Reworking a three-helix minibinder against a DUF3800 domain protein

The target is a DUF3800 domain-containing protein from Pelotomaculum, and the binder is a minibinder of 68 residues. The site poses a mixed chemical problem. Greasy side chains from helices and strands form patches that want to be covered, but charged residues sit among them, and stretches of exposed backbone carry polar groups that look for hydrogen-bonding partners. A binder must bury the first without leaving the others unsatisfied. Structures and outcomes alike come from a computational model that scores predicted interfaces; nothing here was measured.

Target sequence: MIIYVEESGFQKNWTFVAVKIFSEKSARSSVNKWRHYAASISKKFVANEYKDCKTPDQQRQKMLHEISVKGFQFWVVHFVNYRGHKKDYSEAIVKLLMDVDLTDVSLIVLDKVERSKRYMDKHIEKIREEMLCPCNVRWGLSEKEKGIQIADAICGAASRDFNNMTAPSFFYLIKHLKQGVKIIVK
Starting binder sequence: SEAENAALMKQLKIQLERALFIYKMSDSDDAEEFYKLKLKQIEAKYGEAFKDSPELVAEAKAIIKQYQ

In silico complex, binder last:
């Protein structure tokens, strides 16, 4: 199994999601189904990447329906008064993953949140040490990692509910797949 | 307008249900503190939105109390 991690910020409130997916191929299959749907309803929509903040509600709903059907299990952490990635990112990932059963996980892929590879690698080192992590941890780019795009869809839905946004979240479509939801007030 | 106020009252109920939904899903010590904060934010928002109608403010407060 692979864990993909994504994050979404709204002012000082940050939401982090971990999604467990059998393989990169499984993630790709689901994103490709969404791409074919999006192309079928809009000839102008030519996206190689799912980006939740740029995706219309009907297409977001379709992605969350695919996640619901595939049964991708996920975990959420929401931080109130998040102080920024340099200060709080490592704690956020540790809090997200500390209760996850990693015995069947071979890889954790983190969305790249630092411009510098060196700073991102420092976060990974700290996370591995604090968790005594038994598997490989690396960062990835959302445009290359279909699993990060699936995590982005879940994270966007959760963030809309946590931040009381007026736009529909559709998070209720996937609530049966949640394995943990934590709120941390800093 | 009456239509605008009805839409705002519907949105109030939606936001209360979403706050409760998140609280019921959450399994951390801070979940109750977060929920109470959200109820206060909703009360302040709709108190301001309905400030020119004591009747609507009272109705909004009564609805919010059901979630406390």
């Amino acid at each position: 199994m692979i864990i993909y991690v994504e994050e979404s910020g709204f002012q000082k409130n940050w939401t982090f999601v971990a999604v467990k997916i059998f393989s990169e191929k499984s993630a790709r299959s689901s994103v490709n189904k969404w791409r074919h749907y999006a192309a079928s309803i809009s000839k102008k929509f030519v996206a190689n990447e799912y980006k939740d903040c740029k995706t219309p509600d009907q297409q977001r709903q379709k992605m969350l329906h695919e996640i619901s059907v595939k049964g991708f299990q996920f975990w959420v952490v929401h931080f109130v008064n998040y102080r920024g990635h340099k200060k709080d990112y490592s704690e956020a990932i540790v809090k997200l993953l500390m209760d996850v059963d990693l015995t069947d996980v071979s890889l954790i892929v983190l969305d790249k949140v630092e411009r510098s590879k060196r700073y991102m690698d420092k976060h990974i080192e700290k996370i591995r040490e604090e968790m005594l992590c038994p598997c490989n941890v690396r960062w990835g780019l959302s445009e290359k990692e279909k699993g990060i795009q699936i995590a982005d869809a879940i994270c966007g839905a959760a963030s809309r509910d946590f931040n009381n946004m007026t736009a529909p979240s559709f998070f209720y479509l996937i609530k049966h797949l949640k394995q943990g939801v934590k709120i941390i007030v800093k | 307008s009456e239509a605008e106020n009805a839409a705002l009252m519907k949105q109030l109920k939606i936001q209360l249900e979403r706050a409760l939904f998140i609280y019921k899903m959450s399994d951390s010590d801070d979940a109750e503190e977060f929920y109470k904060l959200k109820l206060k934010q909703i009360e302040a928002k709709y108190g301001e939105a309905f400030k020119d109608s004591p009747e609507l403010v009272a109705e909004a407060k009564a609805i919010i109390k059901q979630y406390q």

In the starting model, the binder covered this site with helix 1, helix 2 and the loop between them. From helix 1, F21, I22 and M25 lay against the target's F162 and F171 and their neighbors, while R18 formed a salt bridge with the target's D161. In the loop, D27 and S28 met the target strand around V181 and I183. On helix 2, F34 covered the target's H78, V80, F162 and I183. This design was the first baseline. Each variant below was built on the baseline of its moment, and replaced it only if it was predicted to be better.

The first variant carried D27E and A31G. D27, in the loop, used its side chain to hydrogen-bond to the backbone of the target's V181, and its own backbone paired with V181 as well. A31, on helix 2, made only slight contact with the target's I183. With D27E and A31G, this binder was predicted to grip the target far worse, so the baseline stayed. The model gave no confident placement, and so no new contacts to read. Glutamate keeps the charge of aspartate but is longer, which may have upset a closely fitted loop; the glycine may equally have contributed.

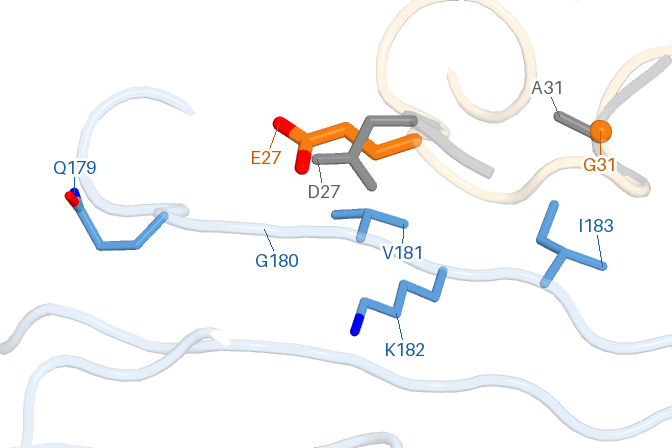
D27E and A31G laid onto the baseline's pose, with the old side chains in gray, the new ones in orange and the target's residues, including V181 and I183, in blue. The close-ups each come from a single predicted structure, whose polar contacts are dashed; only those that persist from model to model count as bonds in the text.

Next came I14F with E55K. I14 is on helix 1 and E55 on helix 3, and neither had a steady contact with the target. Scored with I14F and E55K, the verdict was a predicted loss, and the baseline was kept. Again the model found no placement it trusted. The contacts do not explain this result, since neither original residue was part of the interface.

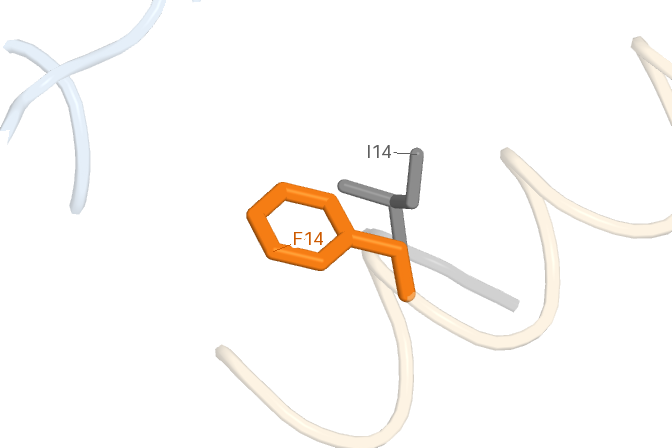
I14F on helix 1, where no target residue is close enough to be drawn.

The next variant combined E33W and K38E, both on helix 2. E33 lay against the target's V185, and the side chain of K38 hydrogen-bonded to the backbone of the target's F162. Relative to the baseline, E33W and K38E together made a far poorer predicted binder of the target, and they were dropped. No reliable pose emerged. One plausible factor is that K38E put a negative charge near the target's D161, but the pair does not show how much each change cost.

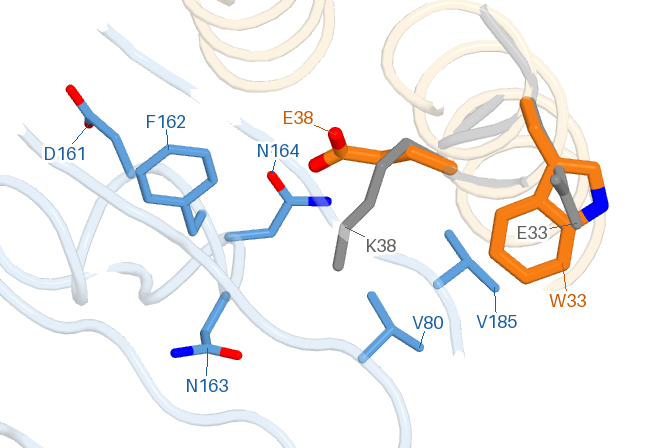
E33W and K38E laid onto the baseline's pose, near the target's V185, D161 and F162.

K38Q was then tried alone. The baseline still had K38, with its side-chain hydrogen bond to the backbone of F162. With K38Q, this binder was predicted to grip the target about the same, so the baseline kept its lysine. Q38 made only light contact with the target's D161, F162 and N164. Glutamine is polar but uncharged, which probably let it stand in for lysine without bringing a like charge toward D161.

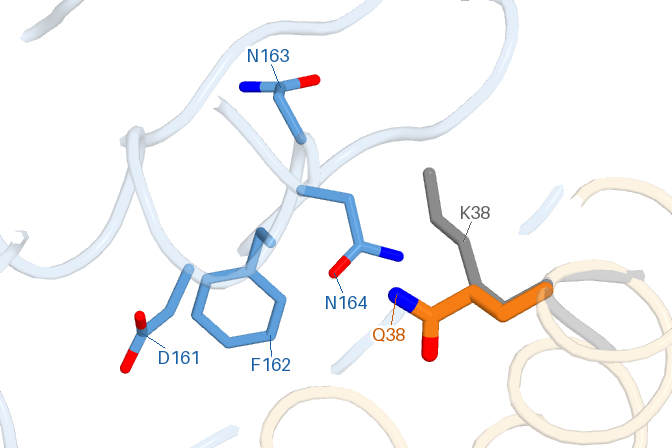
K38Q beside the target's D161, F162 and N164.

M25I changed a helix 1 residue that lay against the target's F171 and K178. Scored with M25I, the verdict was a predicted gain, and I25 became part of the new baseline. The new side chain rested on K178 alone, having given up its contact with F171. Fewer contacts do not explain a gain. Isoleucine is still hydrophobic but shorter and branched, and it may simply have suited the space better.

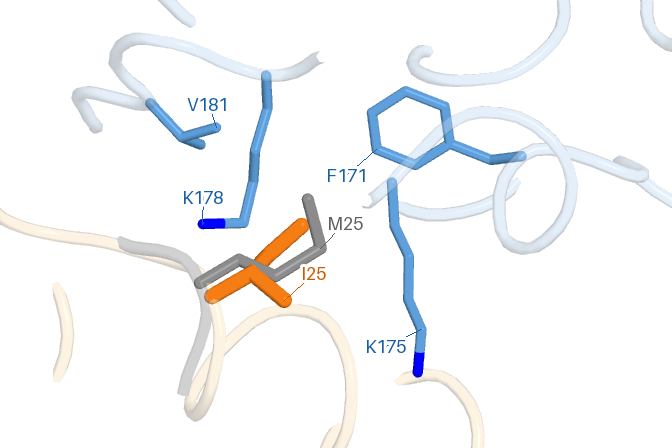
M25I near the target's F171 and K178.

F34K replaced the aromatic residue on helix 2 that covered the target's H78, V80, F162 and I183. Relative to the baseline, F34K made a far poorer predicted binder of the target, and F34 was retained. The model had no confident pose to offer. The likely reason is that a charged lysine is a poor replacement for a large greasy ring in a largely hydrophobic pocket.

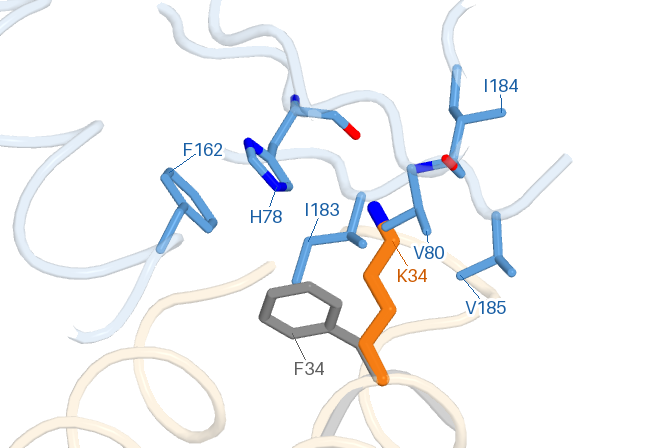
F34K laid onto the baseline's pose, among the target's H78, V80, F162 and I183.

I22N changed a helix 1 residue that sat against the target's D161 and F162. With I22N, this binder was predicted to grip the target far worse, and I22 stayed. No dependable contacts could be read from the model. Asparagine is polar, so it probably could not replace the hydrophobic cover that isoleucine gave F162.

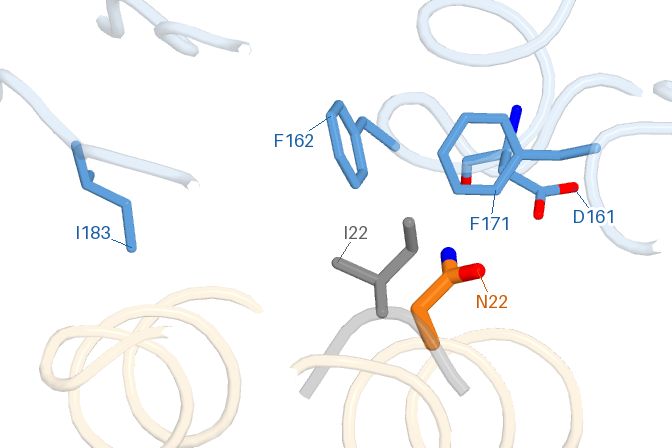
I22N near the target's D161, F162 and F171.

S28L and D30W came together. S28, in the loop, touched the target's K182 and used its side chain to hydrogen-bond to the backbone of I183. D30, at the start of helix 2, lay against V185 and hydrogen-bonded through its side chain to that residue's backbone. Scored with S28L and D30W, the verdict was a large predicted loss, and the baseline was unchanged. The interface was not confidently modelled. Leucine's side chain cannot form the hydrogen bond that serine's did, which may be part of the cause, though the bulky tryptophan was not tested apart from it.

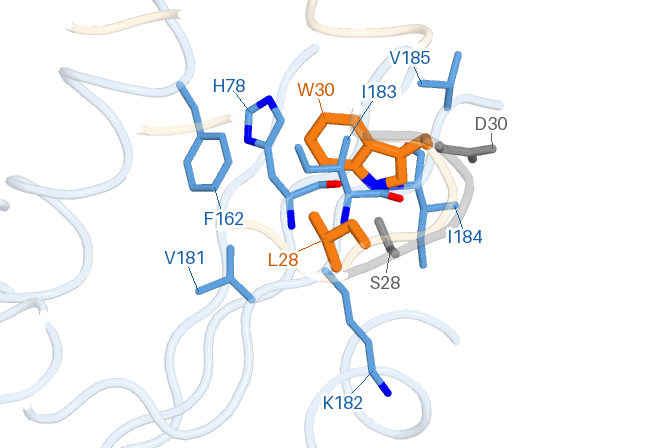
S28L and D30W laid onto the baseline's pose, near the target's K182, I183 and V185.

R18Y removed a helix 1 arginine whose side chain hydrogen-bonded to the backbone of the target's R160, M165 and A167 and formed a salt bridge with D161. Relative to the baseline, R18Y made a far poorer predicted binder of the target, and R18 was kept. The variant had no trustworthy pose. Tyrosine carries no positive charge, so it could not restore the salt bridge, and that is the likeliest cost.

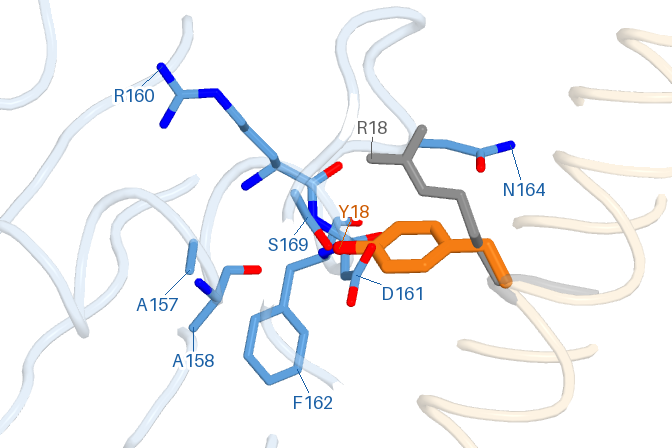
R18Y laid onto the baseline's pose, near the target's R160 and D161.

I25K returned to the position where isoleucine now lay against the target's K178. With I25K, this binder was predicted to grip the target far worse, so I25 remained. No firm contacts were predicted. Lysine set a positive charge near another positive charge, K178, and gave up a hydrophobic side chain, which probably accounts for the loss.

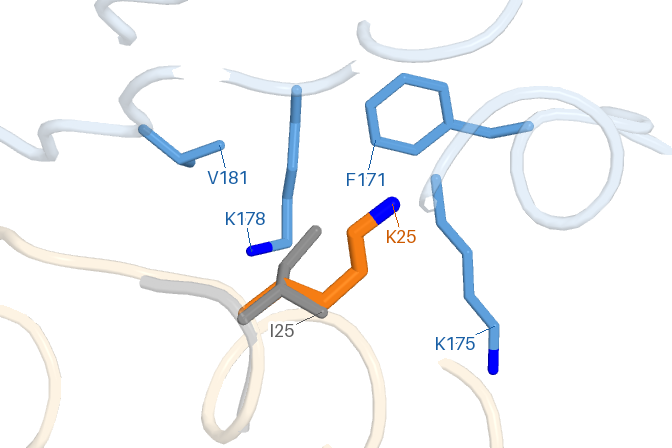
I25K laid onto the baseline's pose, near the target's F171, K175 and K178.

Q11L and Q15I altered two helix 1 glutamines. Q11 only grazed the target's T166, whereas Q15 lay against N164 and hydrogen-bonded through its side chain to that residue's backbone. Scored with Q11L and Q15I, the verdict was a large predicted loss, and both glutamines stayed. The model could not place the variant with confidence. Isoleucine's side chain cannot hydrogen-bond, so losing Q15's link to N164 is a reasonable suspect, but the two changes were not separated.

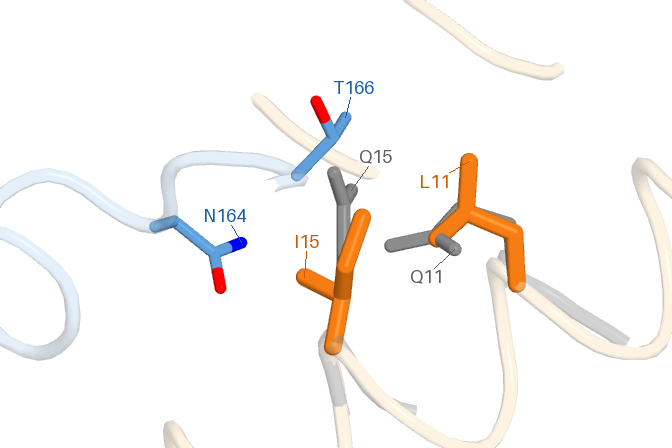
Q11L and Q15I laid onto the baseline's pose, near the target's N164 and T166.

F21N was paired with E33D. F21, on helix 1, lay against the target's F171 and K175, and E33, on helix 2, against V185. Relative to the baseline, F21N and E33D together made a far poorer predicted binder of the target, and neither was adopted. No pose was confident enough to interpret. Trading a greasy ring for a small polar side chain beside F171 is the likelier problem, though E33D cannot be cleared.

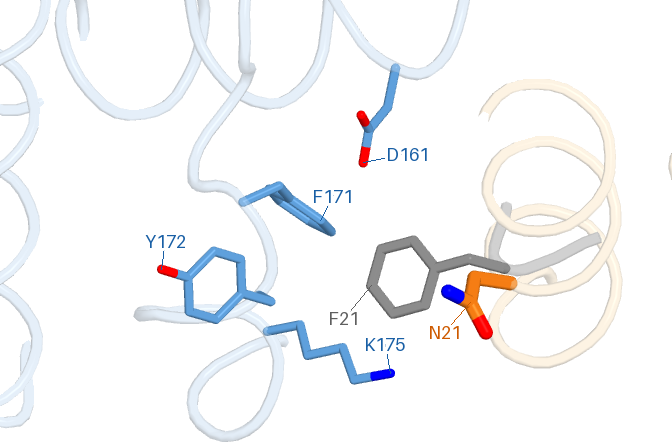
F21N near the target's F171 and K175.

F21Y was paired with S28F. F21 still rested on F171 and K175, and S28 still touched K182 and hydrogen-bonded to the backbone of I183. With F21Y and S28F, this binder was predicted to grip the target far worse, and the baseline held. The new contacts could not be resolved. Phenylalanine, like leucine, lacks a side chain able to replace serine's hydrogen bond; whether F21Y alone would be tolerated is unknown.

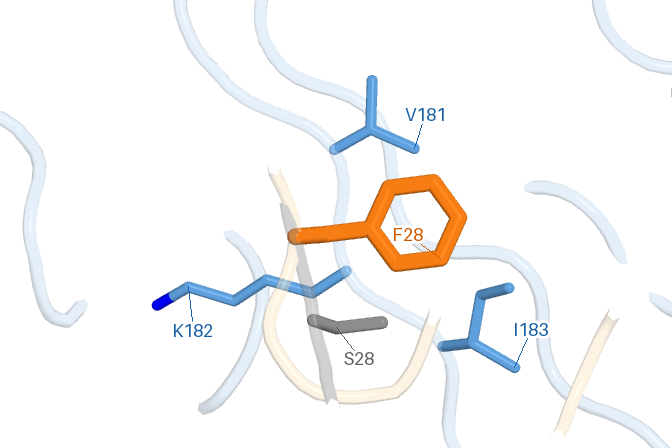
S28F near the target's V181, K182 and I183.

F21R was paired with I25V, both on helix 1. F21 lay against F171 and K175, and I25 against K178. Scored with F21R and I25V, the verdict was a large predicted loss, and both original residues stayed. There was no credible placement to examine. Arginine brought a positive charge toward K175, a plausible cause, whereas valine is a mild change from isoleucine, but the pair leaves their shares unsettled.

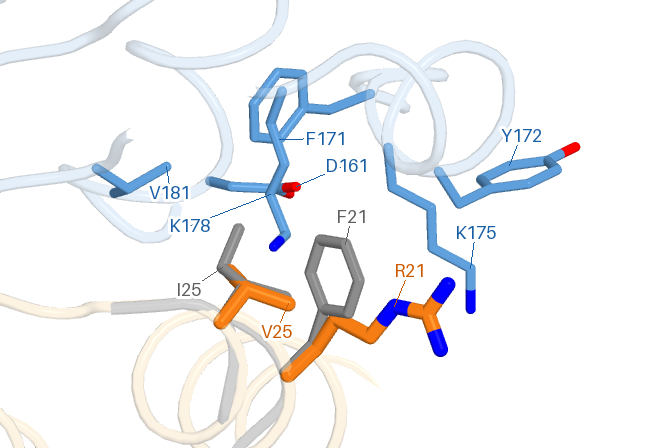
F21R and I25V laid onto the baseline's pose, near the target's F171, K175 and K178.

D30S and K38Q were then combined on helix 2. D30 lay against V185 and hydrogen-bonded to its backbone, and K38 hydrogen-bonded to the backbone of F162. Relative to the baseline, D30S and K38Q together made a far better predicted binder of the target, and both were carried forward. S30 now touched I183 instead of V185. Q38 hydrogen-bonded to the backbone of D161 and F162, and to N164. Nearby, S28 rested on I183 while S26 no longer did, Q41 hydrogen-bonded to N164, and I42 lay against it. The added polar contacts around N164 may explain the gain. K38Q alone had been neutral on an earlier baseline, so it may need D30S or the changed background, but D30S was never tested alone.

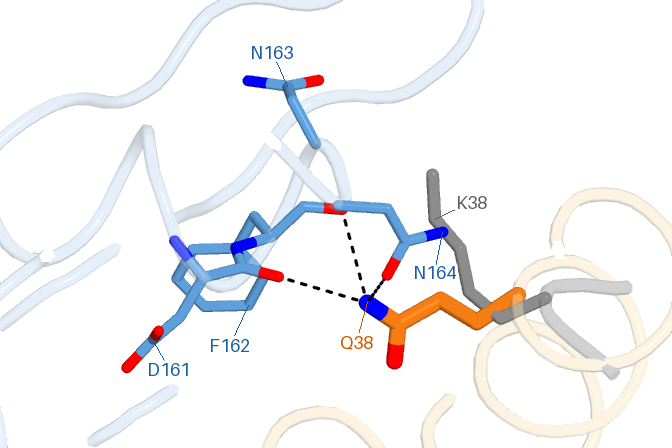
K38Q near the target's D161, F162 and N164.

F21M and K24E changed helix 1 on this new baseline. F21 lay against F171 and K175, while K24 had no steady contact with the target. With F21M and K24E, this binder was predicted to grip the target better, and both changes were adopted. M21 touched the same two residues, and E24 still touched nothing steadily. The contacts therefore do not explain the gain or show which change earned it, though methionine at least kept the position hydrophobic.

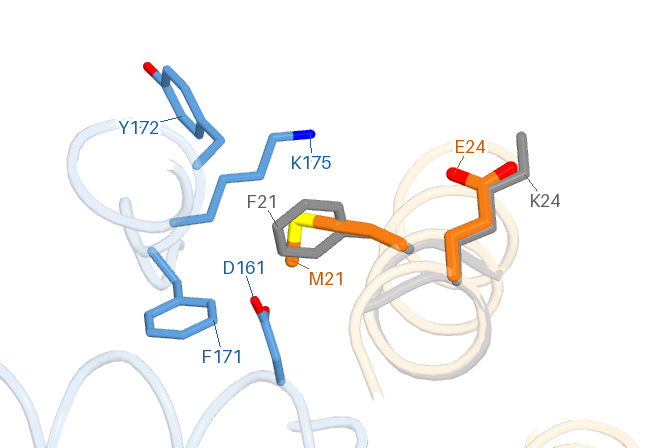
F21M and K24E near the target's F171 and K175.

That variant was the overall best, predicted to bind far better than the starting design. It differs from the start by F21M, K24E, M25I, D30S and K38Q.

Final binder sequence: SEAENAALMKQLKIQLERALMIYEISDSDSAEEFYKLQLKQIEAKYGEAFKDSPELVAEAKAIIKQYQ

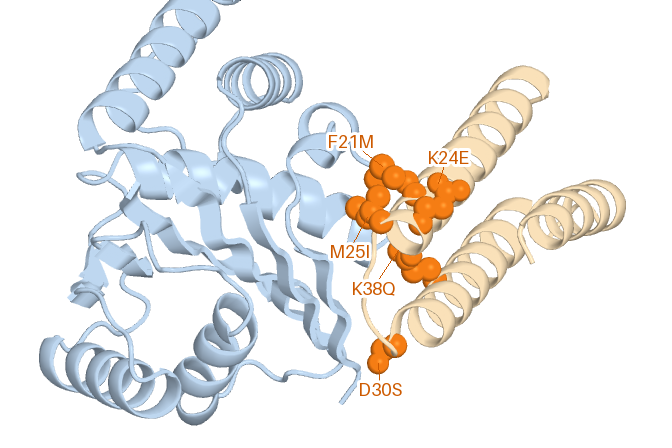
The whole final complex, with the target in pale blue, the binder in pale orange and the side chains that differ from the start as orange spheres.

What the predictions favor is a binder that matches each part of this site in kind. Against the target's F162, F171 and the strand residues near them, the binder wants hydrophobic side chains: I22 and F34 each failed badly when made polar or charged on their own. Position 25 favored isoleucine over methionine and rejected lysine; valine remains unresolved. Position 21 accepted methionine alongside K24E, while asparagine, tyrosine and arginine appeared only in losing pairs, so a hydrophobic residue there is the safer choice.

Around D161 and the loop from N164 to A167, the predictions favor R18 for its charge and hydrogen bonds, and glutamines at 11 and 15, although those two were only tested together. Position 38 seems to suit a polar, uncharged glutamine, at its best alongside D30S; glutamate there is doubtful, having been tried only with E33W.

Along the target strand from V181 to V185, it seems wise to keep D27 and the small, hydrogen-bonding S28, since every replacement lost, though always with a partner. Serine at 30 appeared in a winning pair and tryptophan in a losing one, which hints that small is better. E33 is best left alone until its changes are tested singly. Above all, avoid placing positive charge near K175 and K178, or greasy side chains where the target's backbone needs a polar partner.